# Substitutions in a minibinder against a Streptomyces SARP activator

A tryptophan stands on a helix near the start of the target, at one end of a largely helical site where leucines and alanines mix with charged residues. The target is a DNA-binding SARP family transcriptional activator from Streptomyces, possibly just one domain of it.

Target sequence: MDPHESVRWTRLLEAGEHPRGCRLPALVHDLLPERLDEWVVVERERYRQIRLHALEALCRRLTELRDHASAIEAGLSAVSADPLRETAQRVLIEAHIAEGNLSEAVRQYRAYARLLRLELRVEPTAPLTALLPDAARTHRVGAAAHRA

Starting minibinder: SRRLTPDEQIAARWLMSGDPAGAVLIRALLRLDEVAEARGGTERSRRIAQKAFSFIVDHFQRPPLTFSEQLARADFFVDSLADDPELFNELLD

The two are predicted to dock like this:
């Protein structure tokens, strides 16, 4: 990389610290100092959302690349950060399916469905359920004797 | 190649270790992919987006920045490229 070219683009990046506006934490402090703790809460939530989306995207990308171990690790991190977030559960379930581990996918779906019912009294969405065979969608299917 | 590039590997490692820079870098990568698609989704536009991503990764390997600074700088850089096709195309020159 040409050092002079690097300086030009570095200056553009550095300009972003003050893009067309003020820094919100300083403004909140100067005008409404007693509201600074509300700013910290909003900033933590912004970071949490960006991180969750990043983990889900990483999991999907690693799944496409057939790096199954890394995909599962990223998916588990997303689920651990928010176990009730269906998009996080979906990328982990899809990673298991892509690896050929249908039993792990079913186990993850069932654990999610149980948690969702306990905490929010709702069911997973139909698109998530559709990833799995019919037997995985219910725990109450009675086994019929079918051996000869 | 169907592998993460070296810069994507840096972003992934930071993300998995809990460093806020990792989340900002992956967000920038996704947004740069959108910018490349808006420019026609050509090999040239993807190459430009990859070079832009590398500049951001290199910038974040310098003295530490806060999450807010990282986000503001990455977003401003990507916004500038998204808003100005001439500036975007200059990255390859």
């Amino acid at each position: 990389m040409d050092p002079h070219e690097s300086v030009r683009w570095t200056r553009l990046l550095e300009a972003g610290e003050h893009p067309r506006g003020c820094r919100l934490p300083a403004l909140v402090h100067d005008l409404l100092p007693e509201r600074l703790d509300e700013w910290v809460v909003v900033e933590r939530e912004r970071y949490r959302q960006i991180r969750l989306h990043a983990l889900e995207a990483l999991c999907r990308r690693l799944t496409e690349l057939r790096d199954h171990a890394s995909a599962i690790e990223a998916g588990l991190s997303a689920v651990s950060a928010d176990p009730l977030r269906e998009t996080a559960q979906r990328v982990l379930i899809e990673a298991h399916i892509a690896e050929g581990n249908l039993s792990e996918a079913v186990r993850q779906y069932r654990a999610y469905a149980r948690l969702l019912r306990l905490e929010l009294r709702v069911e997973p969405t139909a698109p998530l359920t559709a990833l799995l065979p019919d037997a995985a969608r219910t725990h109450r299917v009675g086994a019929a004797a079918h051996r000869a | 190649s169907r592998r993460l590039t070296p810069d994507e590997q840096i972003a992934a490692r930071w993300l998995m270790s809990g460093d806020p820079a990792g989340a900002v870098l992956i967000r920038a990568l996704l947004r740069l992919d959108e910018v490349a698609e808006a420019r026609g989704g050509t090999e040239r536009s993807r190459r430009i987006a990859q070079k832009a991503f590398s500049f951001i990764v290199d910038h974040f390997q310098r003295p530490p920045l806060t999450f807010s600074e990282q986000l503001a700088r990455a977003d401003f850089f990507v916004d500038s490229l998204a808003d100005d096709p001439e500036l975007f195309n200059e990255l390859l020159d």

All structures and outcomes here are predictions from models, and none has been checked by experiment.

The binder's first two helices lie along the target's Tyr47 to Leu58 stretch, while its later helices gather around the target's Trp9, Leu12 and Leu13. Each mutant is built on the running best and compared with it.

## Arg2→Glu/Phe55→Arg

Arg2→Glu/Phe55→Arg is flagged for a predicted affinity gain. Binder position 2, in the opening loop, only grazes the target's Leu65 with either side chain. On helix 3, Arg55 rests against the target's Met1 and Trp9, as phenylalanine did. Arginine can lie along an aromatic ring while keeping its charge in water, but the unchanged contacts do not explain the gain. Both substitutions enter the running best.

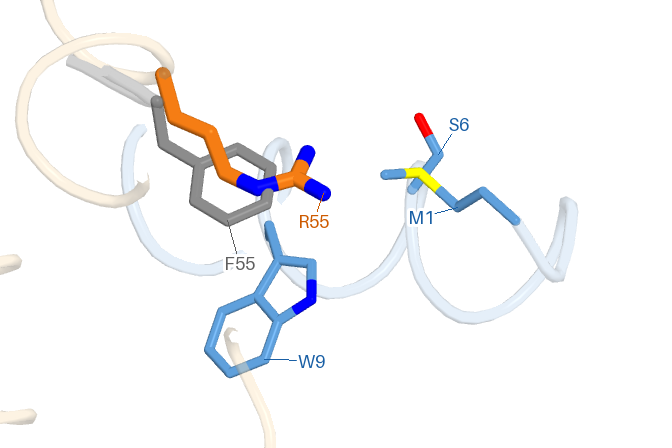
Phe55→Arg near the target's Met1, Ser6 and Trp9, with the old side chain gray, the new one orange and target residues blue. The close-ups each come from a single predicted structure, whose polar contacts are dashed; the description keeps to bonds found in a majority of the models.

## Glu2→Met/Phe76→Ile

The predicted effect of Glu2→Met/Phe76→Ile on binding is unfavorable. Met2 makes fuller contact with the target's Leu65. On helix 4, however, Phe76 spanned the target's Leu12, Ala15 and Gly16, and Ile76 reaches only Gly16. Alanine and glycine leave a shallow surface that a broad ring can cover, so the lost coverage may outweigh the new contact.

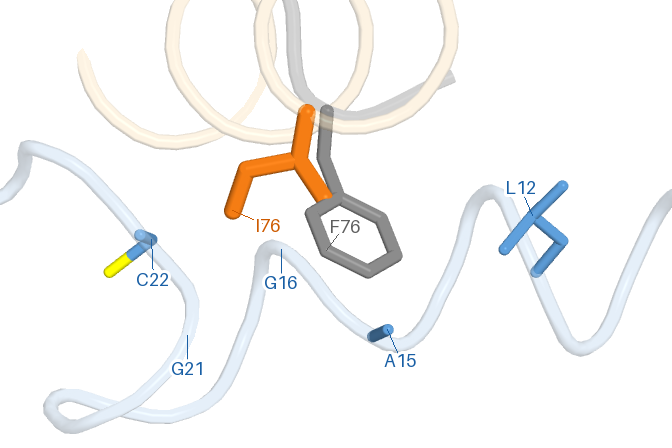
Phe76→Ile beside the target's Leu12, Ala15 and Gly16.

## Leu4→Met/Phe77→Met

Leu4→Met/Phe77→Met yields a binder predicted to hold the target more loosely. Met4 preserves the opening loop's contacts with the target's Leu62 and Leu65. Met77, on helix 4, keeps the target's Leu13 and adds Gly16, but leaves Trp9 and Leu12. Binder Leu81 now meets Trp9, while binder Arg73 trades its salt bridge with the target's Glu17 for backbone hydrogen bonds. Losing the ring at 77 is a plausible cause, though it is not isolated.

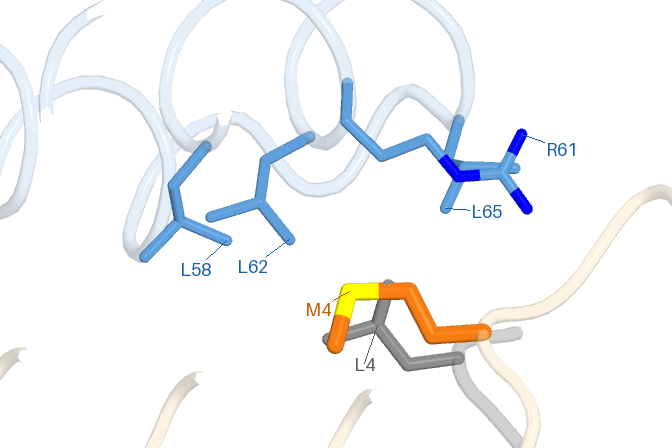
Leu4→Met among the target's Leu58, Arg61, Leu62 and Leu65.

## Ala23→Leu/Phe76→Tyr

Ala23→Leu/Phe76→Tyr is flagged for a large predicted affinity loss. No reliable pose emerges, so there are no new contacts to read. Ala23, on helix 2, sat against the target's Ile50 and Arg51, where leucine may be too bulky. Tyrosine adds only a hydroxyl to the ring at 76, but this mutant alone cannot separate the two effects.

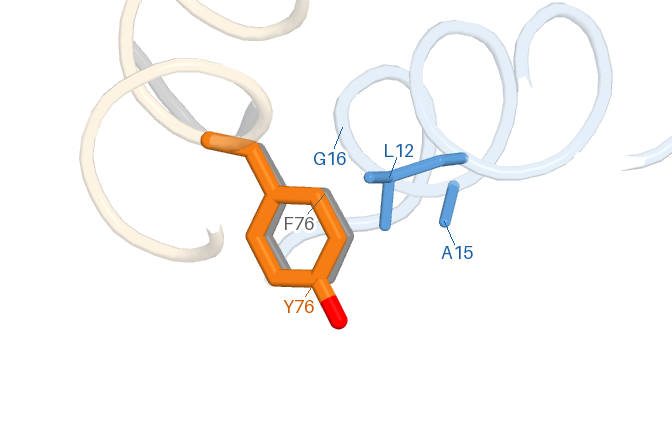
Phe76→Tyr with the target's Leu12, Ala15 and Gly16.

## Phe76→Tyr/Phe77→Leu

For Phe76→Tyr/Phe77→Leu, the computed effect on binding is unfavorable. Tyr76 retains the target's Leu12, Ala15 and Gly16, which points toward Leu23 as the previous mutant's main trouble. Leu77 holds the target's Leu12 and Leu13 but misses Trp9. Binder Arg73 again loses its salt bridge with the target's Glu17, which binder Arg62 takes up. Neither methionine nor leucine at 77 reaches the tryptophan, suggesting that phenylalanine's shape matters.

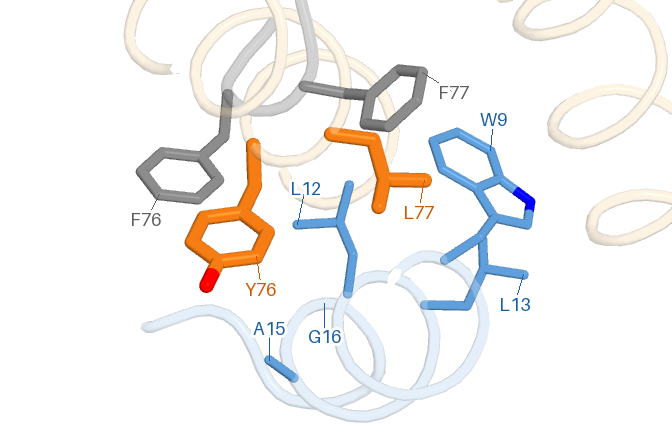
Phe76→Tyr/Phe77→Leu facing the target's Trp9, Leu12, Leu13, Ala15 and Gly16.

## Leu30→Tyr/Leu91→Asp

Applied to the running best, Leu30→Tyr/Leu91→Asp yields a much looser binder in the model. Tyr30, on helix 2, touches the target's Ala57 just as leucine did. On helix 5, Leu91 lay against the target's Trp9, whereas Asp91 has no lasting target contact. A short, charged side chain is a poor cover for an indole ring, and binder Ala52 and Leu81 coming into contact with Trp9 apparently do not compensate.

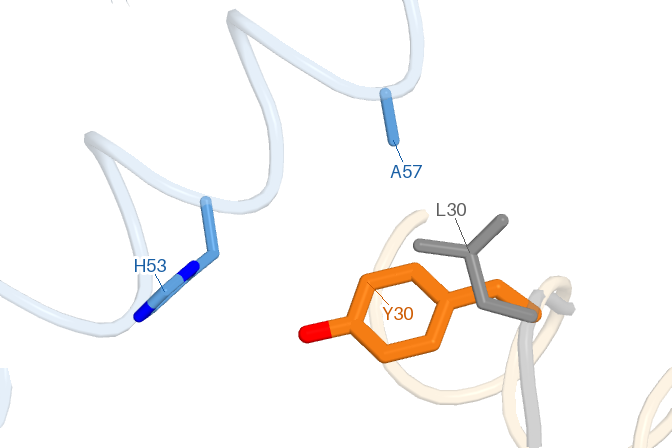
Leu30→Tyr near the target's His53 and Ala57.

## Leu15→Met/Glu90→Leu

The model flags Leu15→Met/Glu90→Leu for a large affinity loss. On helix 1, Met15 keeps the target's Leu55 and Leu58 but exchanges Ala54 for Arg51. On helix 5, Leu90 still touches the target's Trp9, yet cannot form the salt bridge that Glu90 made with the target's Arg8. Glutamate offered both carbon for the ring and charge for the arginine, although either substitution could account for the loss.

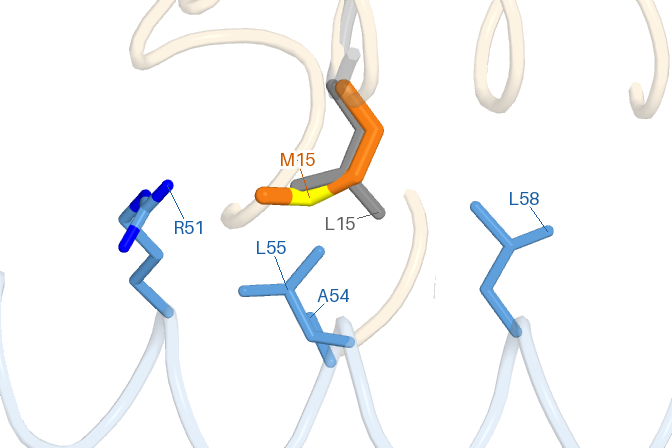
Leu15→Met against the target's Arg51, Ala54, Leu55 and Leu58.

## Arg3→Ile/Leu91→Met

Arg3→Ile/Leu91→Met has an unfavorable predicted effect on binding. Ile3, in the opening loop, brushes the target's Arg61 as well as Leu65. Met91 loses hold of the target's Trp9, as does binder Arg55, and binder Arg73 slips off the target's Leu13 and Glu14. Methionine is hydrophobic, so position 91 seems to need leucine's branched shape as well as its nonpolar character.

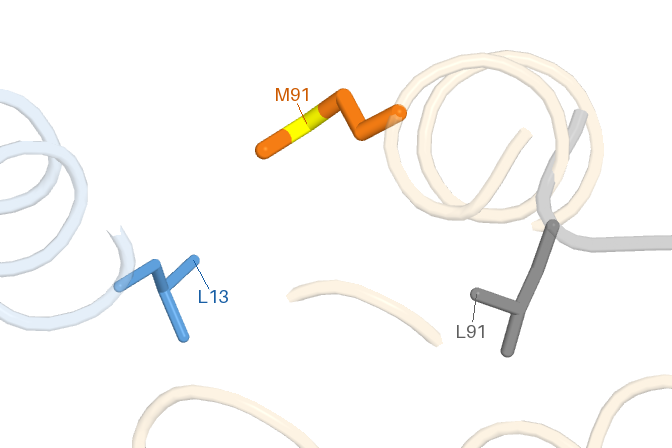
Leu91→Met with the target's Leu13, the old binder laid onto the new pose.

## Ala23→Val/Leu87→Met

Ala23→Val/Leu87→Met yields a binder expected to be far weaker. Val23 keeps the target's Ile50 and Arg51 and adds Tyr47, while Met87, on helix 5, stays on the target's Trp9. The contacts alone do not explain the drop. Crowding at 23 would fit the earlier leucine mutant, and valine is also a poorer helix former than alanine.

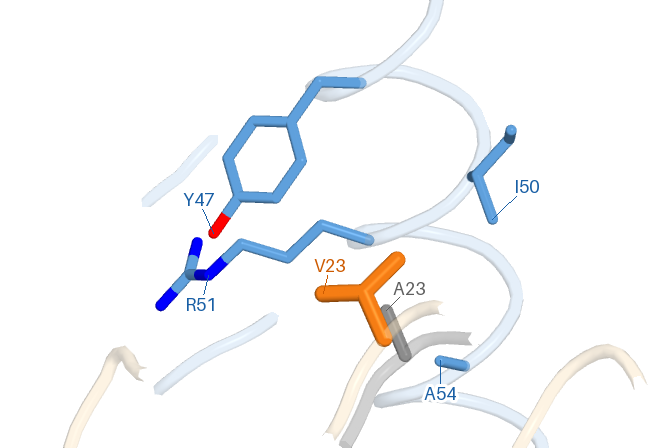
Ala23→Val beside the target's Tyr47, Ile50, Arg51 and Ala54.

## Leu4→Lys/Leu87→Asn

Leu4→Lys/Leu87→Asn is flagged for a steep fall in predicted affinity. Lys4 leaves the target's Leu62 and Leu65 for a salt bridge with its Asp67. Asn87 leaves the target's Trp9 for a hydrogen bond with its Arg8. Both replace nonpolar packing with a polar interaction that must compete with water, which is probably a poor trade.

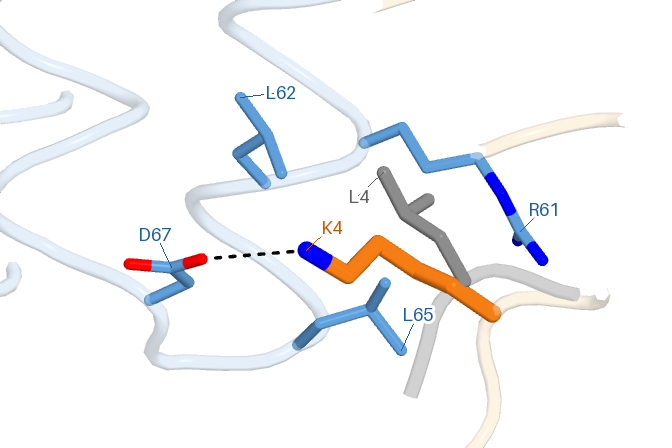
Leu4→Lys near the target's Arg61, Leu62, Leu65 and Asp67.

## Leu4→Glu/Pro20→Leu

The modelled effect of Leu4→Glu/Pro20→Leu on binding is strongly unfavorable. Glu4 also abandons the target's Leu62 and Leu65, and brings its negative charge close to the target's Asp67. Leu20 keeps proline's contact with the target's Tyr47, though it may alter the start of helix 2. Binder Arg73 loses its salt bridge with the target's Glu17. With either charge at 4 the leucine contacts vanish, suggesting a need for a nonpolar residue.

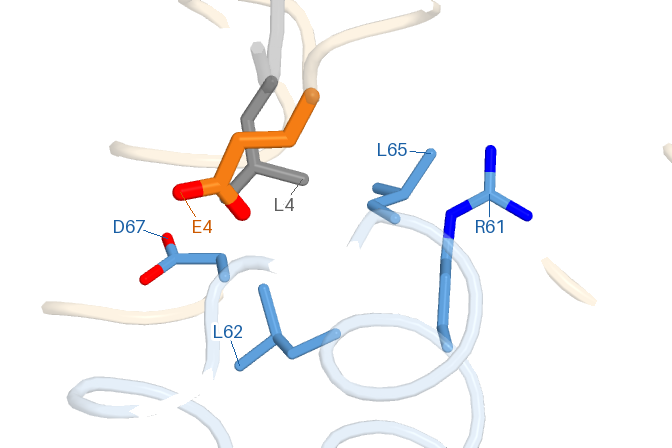
Leu4→Glu near the target's Arg61, Leu62, Leu65 and Asp67.

## Leu15→Met/Arg55→Thr

Leu15→Met/Arg55→Thr gives a much looser predicted binder. Met15 again swaps the target's Ala54 for Arg51. Thr55 only skims the target's Trp9 and Leu13, where arginine lay against Met1 and Trp9. Threonine may lack the reach that arginine and phenylalanine share, but Met15 appears in two large losses and remains a suspect too.

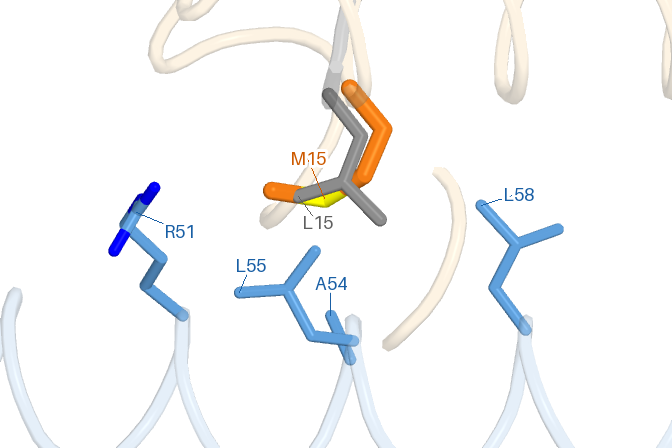
Leu15→Met with the target's Arg51, Ala54, Leu55 and Leu58.

## Leu15→Val/Gln70→Ala

Leu15→Val/Gln70→Ala is flagged for a gain in computed affinity. Val15 gives up the target's Ala54 and Leu58, keeps Leu55, and forms a backbone hydrogen bond with the target's Arg51. A smaller side chain may let helix 1 settle closer. Position 70, on helix 4, has no persistent target contact before or after, though alanine could stabilize the helix. Neither can be credited alone, and both join the running best.

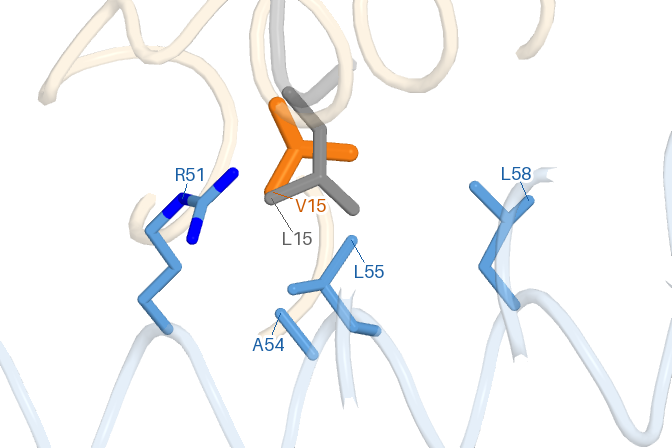
Leu15→Val facing the target's Arg51, Ala54, Leu55 and Leu58.

## Ile56→Val/Phe67→Asn

For Ile56→Val/Phe67→Asn, the predicted effect on binding is sharply unfavorable. Val56, on helix 3, loses a faint contact with the target's Leu13. On helix 4, Phe67 lay across the target's Arg46, Tyr47 and Ile50, and Asn67 holds none of them. The pose shifts, breaking binder Gly18's backbone hydrogen bond with Tyr47 and binder Arg73's salt bridge with the target's Glu17. The ring likely anchors this region.

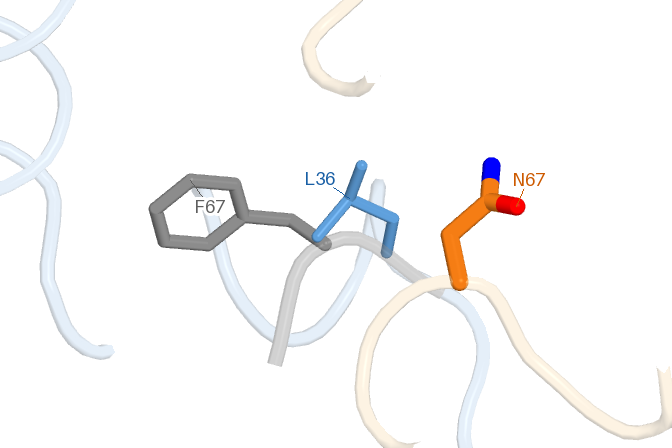
Phe67→Asn with the target's Leu36, the old binder laid onto the new pose.

## Val15→Ile/Phe67→Leu

Val15→Ile/Phe67→Leu produces a binder modelled as far weaker. Ile15 regains the target's Ala54 but loses the backbone hydrogen bond with Arg51. Leu67 reaches only the target's Tyr47. Binder Gly18 and Ser68 lose their hydrogen bonds with the target's Tyr47 and Glu43, although binder Asp75 gains a salt bridge with its Arg46. This fits a preference for a compact residue at 15 and a ring at 67.

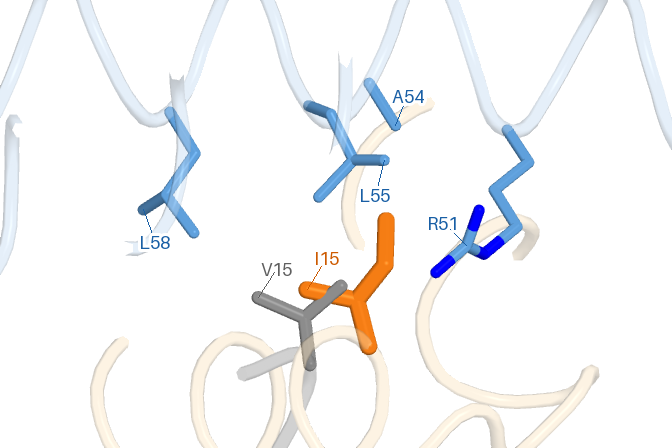
Val15→Ile against the target's Arg51, Ala54, Leu55 and Leu58.

## Ala23→Ile/Leu91→Glu

Ala23→Ile/Leu91→Glu is flagged for a severe predicted affinity loss. The model cannot place the binder with confidence. Isoleucine adds bulk where Ala23 met the target's Ile50 and Arg51, and glutamate puts charge where Leu91 covered the target's Trp9. Both echo earlier losses, and either could be responsible.

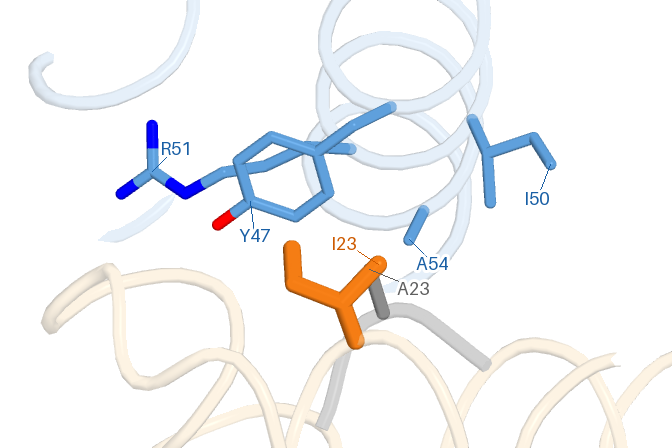
Ala23→Ile near the target's Tyr47, Ile50, Arg51 and Ala54, with the mutant laid onto the earlier design's pose.

## The resulting design

The best design overall carries Arg2→Glu/Leu15→Val/Phe55→Arg/Gln70→Ala. It is predicted to bind far better than the starting minibinder, with a confidently modelled interface.

Final sequence: SERLTPDEQIAARWVMSGDPAGAVLIRALLRLDEVAEARGGTERSRRIAQKAFSRIVDHFQRPPLTFSEALARADFFVDSLADDPELFNELLD

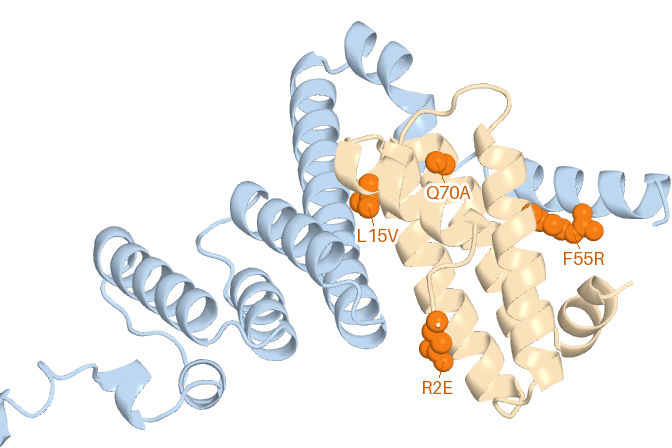
The whole final complex, with the target pale blue, the binder pale orange and the side chains that differ from the start as orange spheres.

## What this target wants from a binder

Since substitutions came in pairs, these preferences are inferences. Around the target's Trp9, the predictions favor binder Phe77, Leu87 and Leu91, a long side chain such as arginine at 55, and Glu90 paired with the target's Arg8. They favor aromatic rings at binder position 76, over the target's Leu12, Ala15 and Gly16, and at 67, across its Arg46, Tyr47 and Ile50.

Near the target's Arg51, compact binder residues are preferred: alanine at 23 and valine at 15. Binder Leu4 suits the target's Leu62 and Leu65. The final model also has salt bridges from binder Arg73 to the target's Glu17 and from binder Glu8 and Asp33 to its Arg61, though these positions are not varied.

The predictions argue against enlarging binder position 23, removing the rings at 67, 76 or 77, and placing polar residues at 4, 87 or 91, even when they bring a new hydrogen bond or salt bridge.